Biochemist: A lone phenylalanine stands out among the acidic residues and alanines at this site. The target is an archaeal RNA polymerase, possibly just one domain, and the binder is a nanobody.

Target sequence: MNLIEQIQYEHKLALDHVRHLTRITRSEAEAVMAALDGLEHVDAYYAAKIADILPAHPDDVRAIFARERFSVGSDEIEAIIAAVQENTEA

Starting nanobody: QVQLQESGGGLVQAGGSLRLSCAASGTFLRILKMGWYRQAPGKERELVASIFSGGYTYYADSVKGRFTISRDNAKNTVYLQMNSLKPEDTAVYYCAVRERKDIWSLETVEYWGQGTQVTVSS

Here is the predicted structure of the unmutated complex.
Amino acid sequence: MNLIEQIQYEHKLALDHVRHLTRITRSEAEAVMAALDGLEHVDAYYAAKIADILPAHPDDVRAIFARERFSVGSDEIEAIIAAVQENTEA
Amino acid sequence: QVQLQESGGGLVQAGGSLRLSCAASGTFLRILKMGWYRQAPGKERELVASIFSGGYTYYADSVKGRFTISRDNAKNTVYLQMNSLKPEDTAVYYCAVRERKDIWSLETVEYWGQGTQVTVSS
């Protein structure tokens, strides 16, 4: 990527962050959602919610699913946290 | 229908190693995770290790650093390499596979093996 392309890309990212008050880029959000693929309780709705909230601790994950009748096992909780940590630079 | 065939259990001295295998056969729609559970006499069955379809691995605290879960993607086979075995690892070890039942819903089905005995003598 040349310098002009890098500046244009960075400007687009800054505008996206300001407009949406997001903590990550669209590319990072897509990477998180892809990493969540295959988890039992994470459909498209929860994948987007996790990418928006960026849970860091098990209690953050539990709060996301708090209204549900099912419980999310320890392995799935850790997988969710890892998906966020490995695909963002927070 | 999915069938699970476990192998690799047995008697081993403390400090020794065993490798458990679980071959999953049959027609799969979509495997979500494969894992190992264990049940010692008088105790509840507990999750030991899991590997999700995306590659993430989980280990119970009691086995971290000693056990390694892996899978052979071509064979739908999951392995549990058990090193530095202790008498408290003595249990029946069960393989389990969780699969998406239907591409249009979140419904899953879970298949279980019959278990393989692991006995660690002091």
């Amino acid at each position: 990527m040349n310098l002009i392309e890098q500046i244009q890309y960075e400007h687009k990212l800054a505008l996206d962050h300001v407009r949406h008050l997001t903590r990550i880029t669209r590319s990072e959000a897509e990477a998180v959602m892809a990493a969540l693929d295959g988890l039992e309780h994470v459909d498209a709705y929860y994948a987007a919610k996790i990418a928006d909230i960026l849970p860091a601790h098990p209690d953050d994950v539990r709060a996301i699913f708090a209204r549900e009748r099912f419980s999310v096992g320890s392995d799935e909780i850790e997988a969710i946290i890892a998906a966020v940590q490995e695909n963002t630079e927070a | 229908q999915v069938q699970l065939q476990e192998s690799g259990g047995g008697l081993v001295q403390a400090g020794g190693s065993l490798r458990l295998s679980c071959a999953a056969s049959g027609t799969f729609l979509r495997i979500l995770k494969m894992g190992w559970y264990r049940q010692a006499p008088g105790k509840e069955r507990e999750l030991v290790a899991s590997i999700f379809s995306g590659g993430y691995t989980y280990y119970a605290d009691s086995v971290k650093g000693r056990f390694t879960i892996s899978r052979d993607n071509a064979k739908n086979t999951v392995y549990l390499q058990m090193n530095s075995l202790k008498p408290e690892d003595t249990a029946v070890y069960y393989c389990a596979v969780r699969e998406r039942k239907d591409i249009w819903s979140l419904e899953t089905v879970e298949y279980w093996g019959q278990g393989t005995q692991v006995t660690v003598s002091s």

Structural biologist: Every structure and binding effect here is computed, not measured. Numbering is sequential along each chain, with no antibody scheme, and residues are the nanobody's unless I call them the target's. Each candidate is built on the baseline, the best design so far, and compared with it.

Biochemist: Is the effect of S50R with F52V on predicted affinity positive, negative, or null?

Structural biologist: Negative. In CDR2, Ser50 hydrogen-bonds to target Asp75, and Phe52 rests against target Leu39, Asp75 and Glu76. The candidate has no reliable pose, so I can only infer that arginine crowds the serine's space or valine covers too little surface.

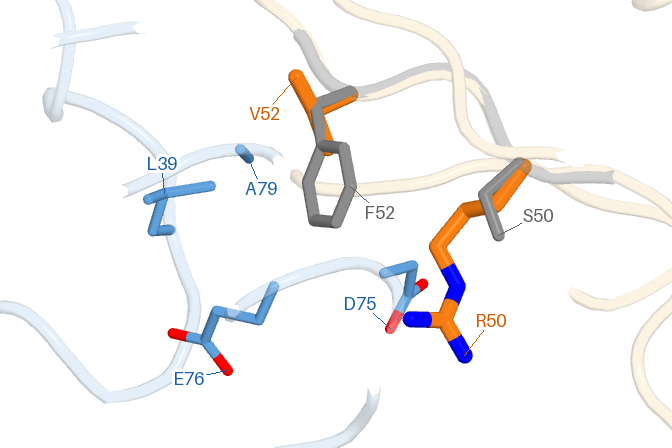
S50R and F52V overlaid on the baseline pose, with old side chains gray, new ones orange, and target Leu39, Asp75, Glu76 and Ala79 blue. These views use one predicted model apiece and draw its polar contacts as dashes; the text counts only contacts that most of the models share.

Biochemist: What would you expect from S50L with R98K?

Structural biologist: Expect weaker binding, likely. Leucine cannot make Ser50's hydrogen bond, although lysine could preserve Arg98's salt bridge from CDR3 to target Glu40. The candidate's placement is uncertain, and the starting design remains the baseline.

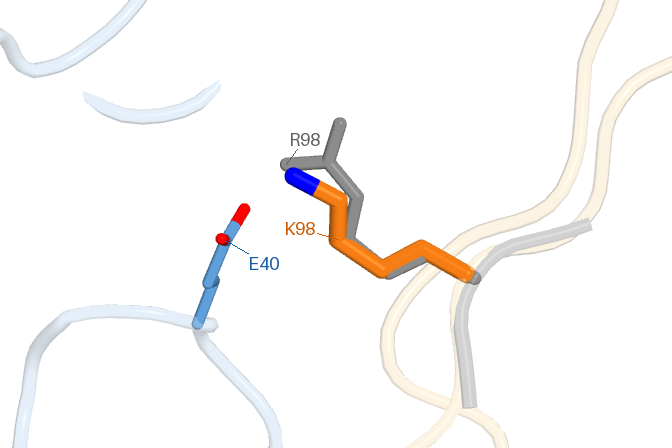
R98K overlaid on the baseline pose beside target Glu40.

Biochemist: Classify predicted binding with F52Y, Y56I and R98K as increased, decreased, or unchanged.

Structural biologist: Increased, making this the baseline. Tyr52 keeps target Leu39, reaches Ala79 and hydrogen-bonds to Asp75. Tyr56 lies against target Glu78, Ala79 and Ala82, whereas Ile56 covers target Ala35, Ala79, Ala82 and Ala83, a nonpolar patch that plausibly suits it. Lys98 retains the salt bridge. Ser53 and Gly54 gain hydrogen bonds to target Asp37, while Ser50 leaves target Asp75 and Leu32 leaves target Glu40.

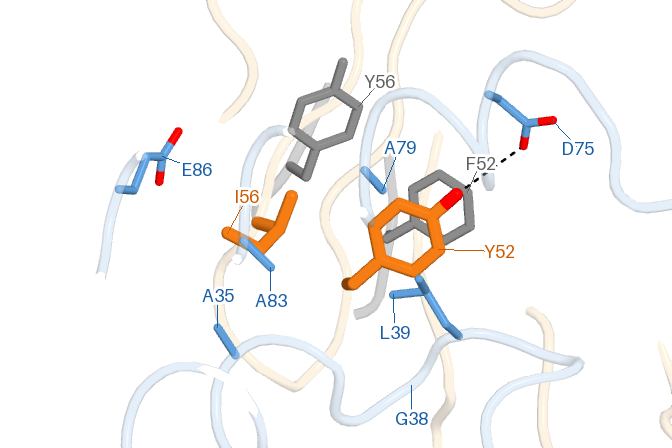
F52Y and Y56I among target Ala35, Leu39, Asp75, Ala79 and Ala83.

Biochemist: True or false: a candidate with S53A and L106F binds about as well as the baseline?

Structural biologist: False; it is predicted to bind better, and both substitutions carry forward. Leu106 in CDR3 has no stable contact, but Phe106 nestles against target His41, Asp43 and Phe70, that lone phenylalanine. Ala53 trades serine's hydrogen bonds with target Asp37 and Gly38 for simple packing against that aspartate. The aromatic contact may outweigh those losses, though neither substitution is isolated.

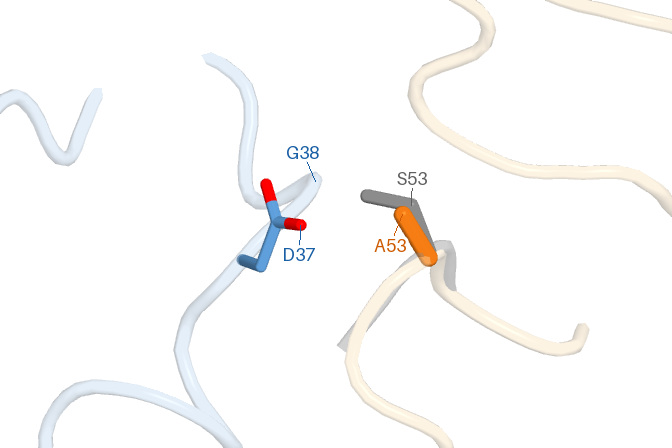
S53A beside target Asp37 and Gly38, with the old binder overlaid on the new pose.

Biochemist: Which binds more tightly, the baseline or a candidate with L32I, A53L and Y58F?

Structural biologist: The baseline, by a wide predicted margin. There, Leu32 in CDR1 touches target Gly38, Ala53 meets target Asp37, and Tyr58 lies on target Asp75 and Glu78. No convincing pose emerges for the candidate; altered branching or added bulk beside the target loop could be responsible.

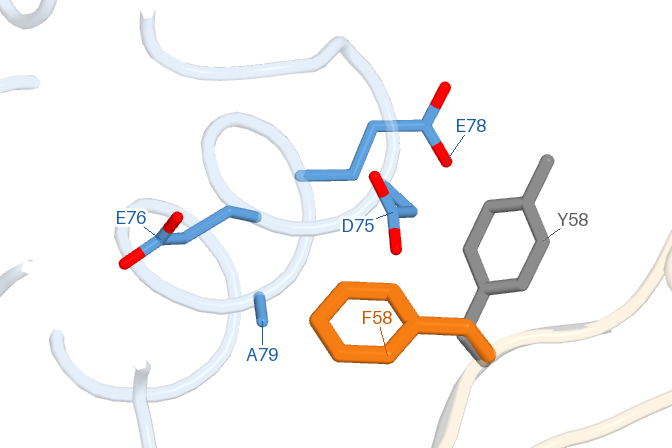
Y58F overlaid on the baseline pose near target Asp75 and Glu78.

Biochemist: Is the predicted effect of R30P, I56Y and F106D positive, negative, or null?

Structural biologist: Strongly negative, with no dependable pose. Proline cannot keep Arg30's salt bridge to target Asp37, tyrosine adds bulk over the alanine patch, and Asp106 would replace an aromatic contact with negative charge near target Asp43. Any of these might hurt.

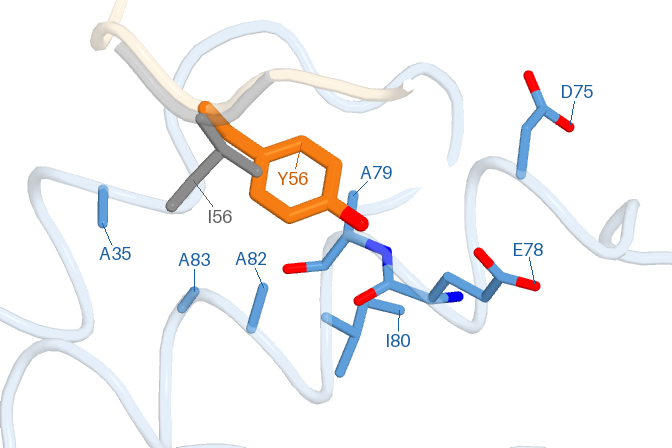
I56Y overlaid on the baseline pose near target Ala35, Ala79, Ala82 and Ala83.

Biochemist: What would you expect from R30K with Y58N?

Structural biologist: Expect stronger binding, probably; this becomes the baseline. Lys30 keeps the salt bridge to target Asp37, while Asn58 gives up tyrosine's packing and only grazes target Asp75. That aspartate also loses its salt bridge with binder Lys33 and hydrogen bond with binder Tyr52, and Ile103 leaves target Leu3. These contacts do not explain the gain.

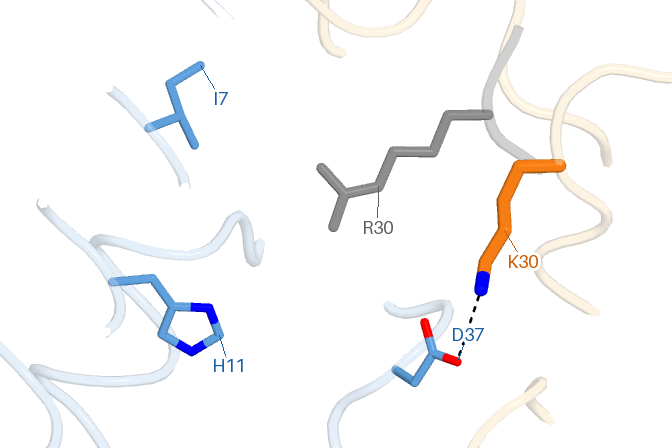
R30K with target Ile7, His11 and Asp37.

Biochemist: With W104F, S105T and E110D, is predicted binding increased, decreased, or unchanged?

Structural biologist: Increased, and all three join the baseline. None of these CDR3 positions holds a lasting target contact before or after. Elsewhere, Phe106's packing against target Asp43 shows up anew, and Lys98 loses its bridge to target Glu40. The benefit may be indirect, perhaps through loop shape.

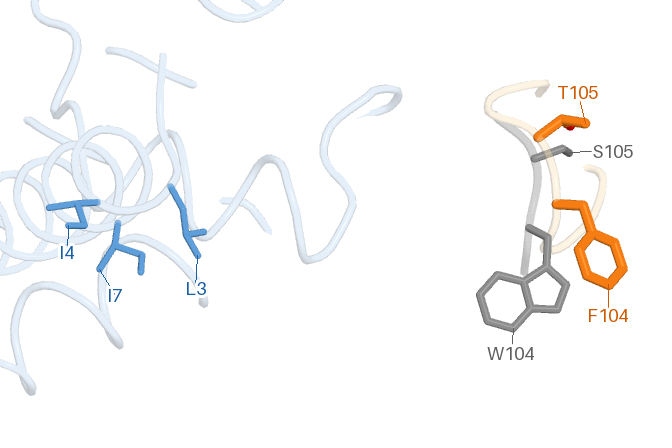
W104F and S105T with target Leu3, Ile4 and Ile7.

Biochemist: Claim: G54L with F106H leaves binding about equal to the baseline's. True or false?

Structural biologist: False; modelled binding is far worse, and the pose is unresolved. Gly54 makes a backbone hydrogen bond with target Asp37, possibly in a conformation that leucine resists. Histidine is also smaller and more polar than Phe106, so it may fit less well against target His41 and Phe70.

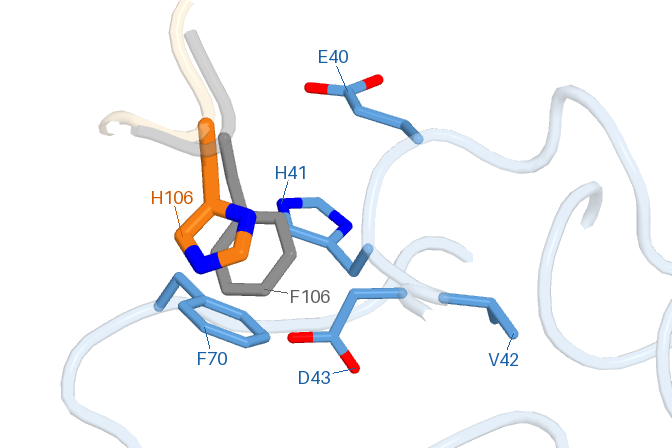
F106H overlaid on the baseline pose near target His41, Asp43 and Phe70.

Biochemist: Compare L32F plus F106W with the baseline: which binds more tightly?

Structural biologist: The baseline is predicted to, by far. Both side chains grow where the baseline already touches the target, at its Gly38 and around its Phe70. Crowding is plausible, but there is no trustworthy pose to show it.

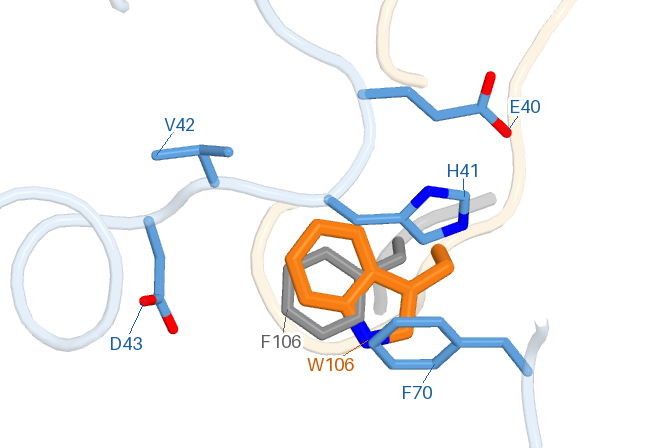
F106W overlaid on the baseline pose near target His41, Asp43 and Phe70.

Biochemist: Do K30S, Y52E and I56L have a positive, negative, or null effect on predicted affinity?

Structural biologist: A large negative one. Serine gives up the charge that pairs with target Asp37. Glutamate replaces a ring lying on target Gly38, Leu39 and Ala79 with an acid facing an acidic surface, and leucine reshapes the contact with the alanines. These are only suspects, since the candidate cannot be placed reliably.

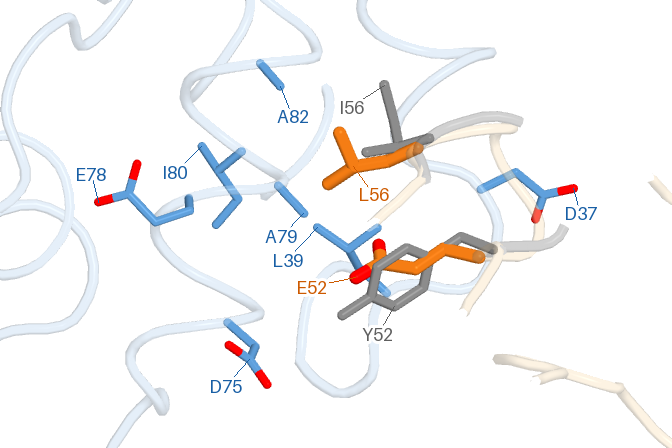
Y52E and I56L overlaid on the baseline pose near target Asp37, Leu39, Asp75 and Ala79.

Biochemist: What would you expect from A53L with I56L?

Structural biologist: Expect weaker binding, likely. Leu53 still meets target Asp37, Leu56 still covers target Ala35, Ala79 and Ala83, and Phe106 even gains target Tyr46. The contacts give no clear reason, though the leucines may fit those same partners less comfortably.

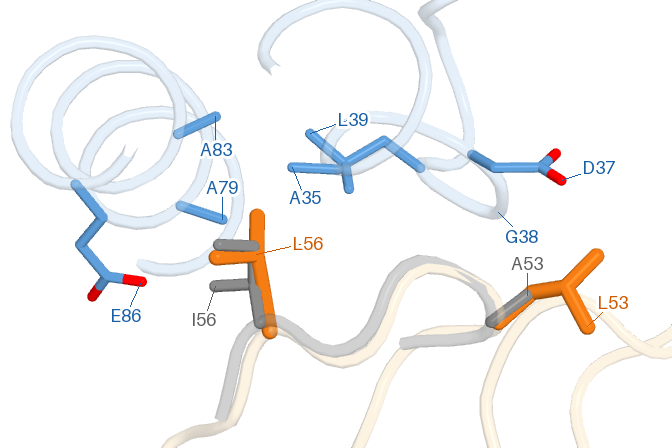
A53L and I56L with target Ala35, Asp37, Ala79 and Ala83.

Biochemist: Classify K30R, Y52F and A53T: is predicted binding increased, decreased, or unchanged?

Structural biologist: Greatly decreased, yet each position keeps its partners. Arg30 and Thr53 contact target Asp37, and Phe52 covers target Gly38, Leu39 and Ala79. The missing tyrosine hydroxyl or threonine's branching could matter, but the drop is unexplained.

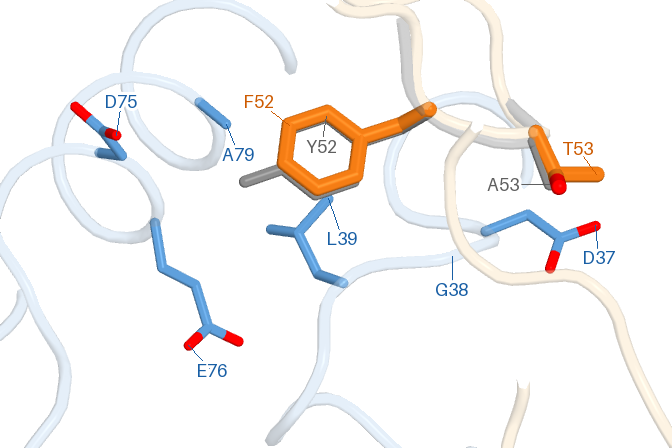
Y52F and A53T with target Asp37, Gly38, Leu39 and Ala79.

Biochemist: True or false: a candidate with L32V, Y52W and I56F roughly matches the baseline?

Structural biologist: False; its computed binding is much weaker. Val32 only brushes target Gly38. Trp52 keeps target Leu39 but shifts toward Glu40, Asp75 and Glu76, and Phe56 adds target Ala82. Lys33 and Asn58 engage target Asp75, with Asn58 also bonding to target Glu78. However, Ala53 and Gly54 both let go of target Asp37, suggesting that the new contacts cannot replace a close hold on that loop.

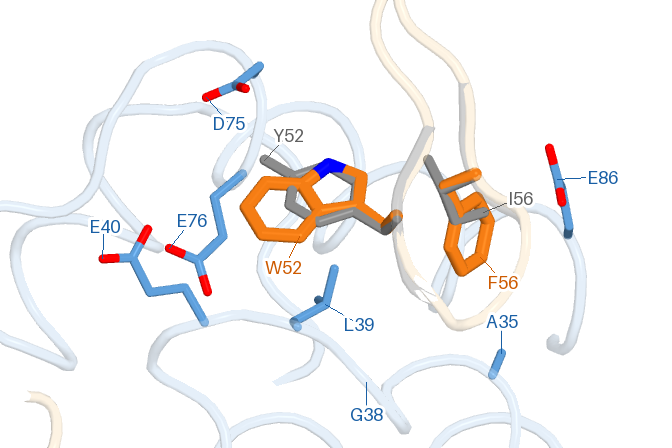
Y52W and I56F near target Ala35, Leu39, Glu40 and Asp75, with the old binder overlaid on the new pose.

Biochemist: Which binds more tightly, L32F with N58L or the baseline?

Structural biologist: The predictions strongly favor the baseline and leave the candidate's pose uncertain. Phenylalanine may be too large for Leu32's place against target Gly38, while Leu58 would put a nonpolar group where asparagine skims target Asp75.

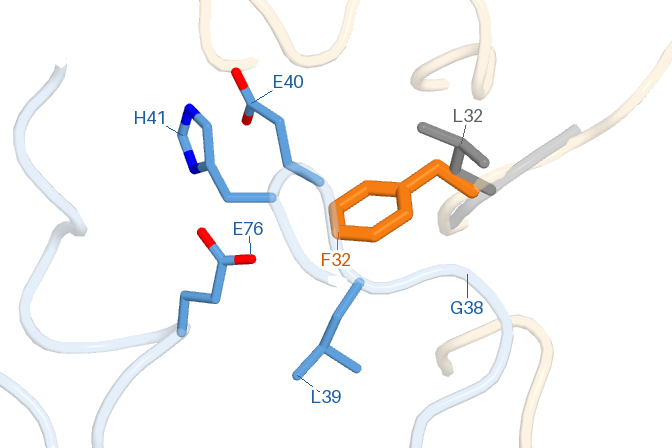
L32F overlaid on the baseline pose near target Gly38, Leu39 and Glu40.

Biochemist: Is the predicted effect of L32G, Y52H and I56L positive, negative, or null?

Structural biologist: Sharply negative. Glycine removes the side chain touching target Gly38, histidine offers target Leu39 a smaller ring, and leucine changes the branching over the alanines. Lost packing is a reasonable inference, without a settled pose to confirm it.

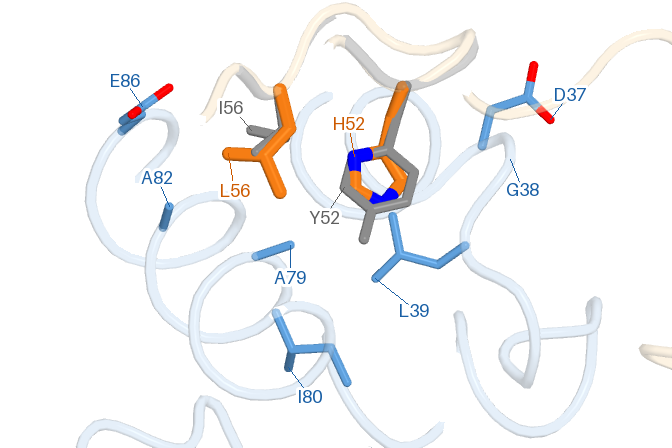
Y52H and I56L overlaid on the baseline pose near target Gly38, Leu39 and Ala79.

Biochemist: What would you expect from L32P with Y52F?

Structural biologist: Expect much weaker binding, likely. Leu32 and Tyr52 both meet target Gly38 in the baseline. Proline could distort CDR1, and phenylalanine lacks the hydroxyl, but the candidate's contacts cannot be assigned with confidence.

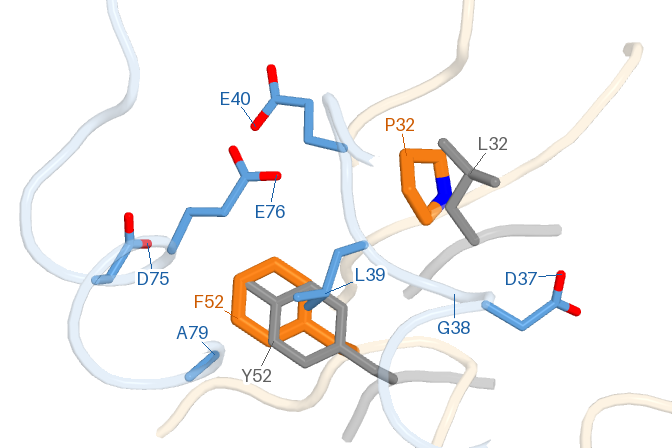
L32P and Y52F with target Gly38, Leu39, Glu40 and Ala79.

Biochemist: Which design comes out best overall?

Structural biologist: The one carrying R30K, F52Y, S53A, Y56I, Y58N, R98K, W104F, S105T, L106F and E110D. It is predicted to bind far better than the start, with a confidently modelled interface.

Final nanobody: QVQLQESGGGLVQAGGSLRLSCAASGTFLKILKMGWYRQAPGKERELVASIYAGGITNYADSVKGRFTISRDNAKNTVYLQMNSLKPEDTAVYYCAVKERKDIFTFETVDYWGQGTQVTVSS

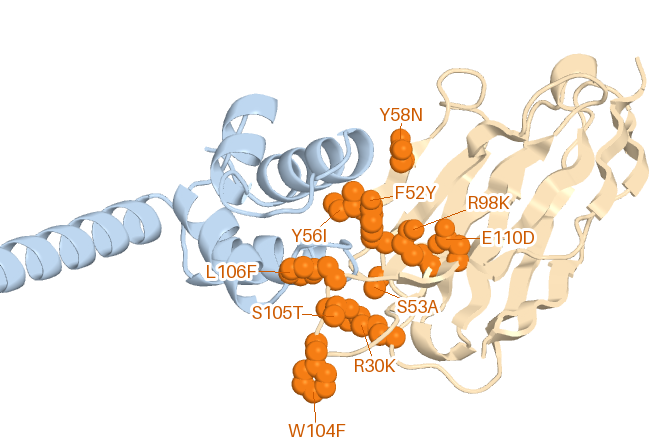
The final complex, with the target pale blue, the binder pale orange and side chains that differ from the start as orange spheres.

Biochemist: So what does this target want from a binder?

Structural biologist: The predictions favor a close fit around the target loop from Asp37 to Glu40. Its Asp37 takes a positive charge from binder Lys30, packing from small Ala53 and a backbone hydrogen bond from Gly54. Leu32 and aromatic Tyr52 cover the loop's middle, while Thr108 rests against target Glu40 and Arg100 bonds to its backbone. Beyond that loop, they favor branched, nonpolar Ile56 on the target's helical alanines and Phe106 against target His41 and Phe70.

They disfavor candidates that enlarge positions 53 or 54, or replace Leu32, Tyr52, Ile56 or Phe106, even with similar residues. Because the substitutions come in groups, each individual preference is an inference. Extra polar contacts do not guarantee better predicted binding on this acidic surface, so avoid pursuing them at the expense of the fit around target Asp37.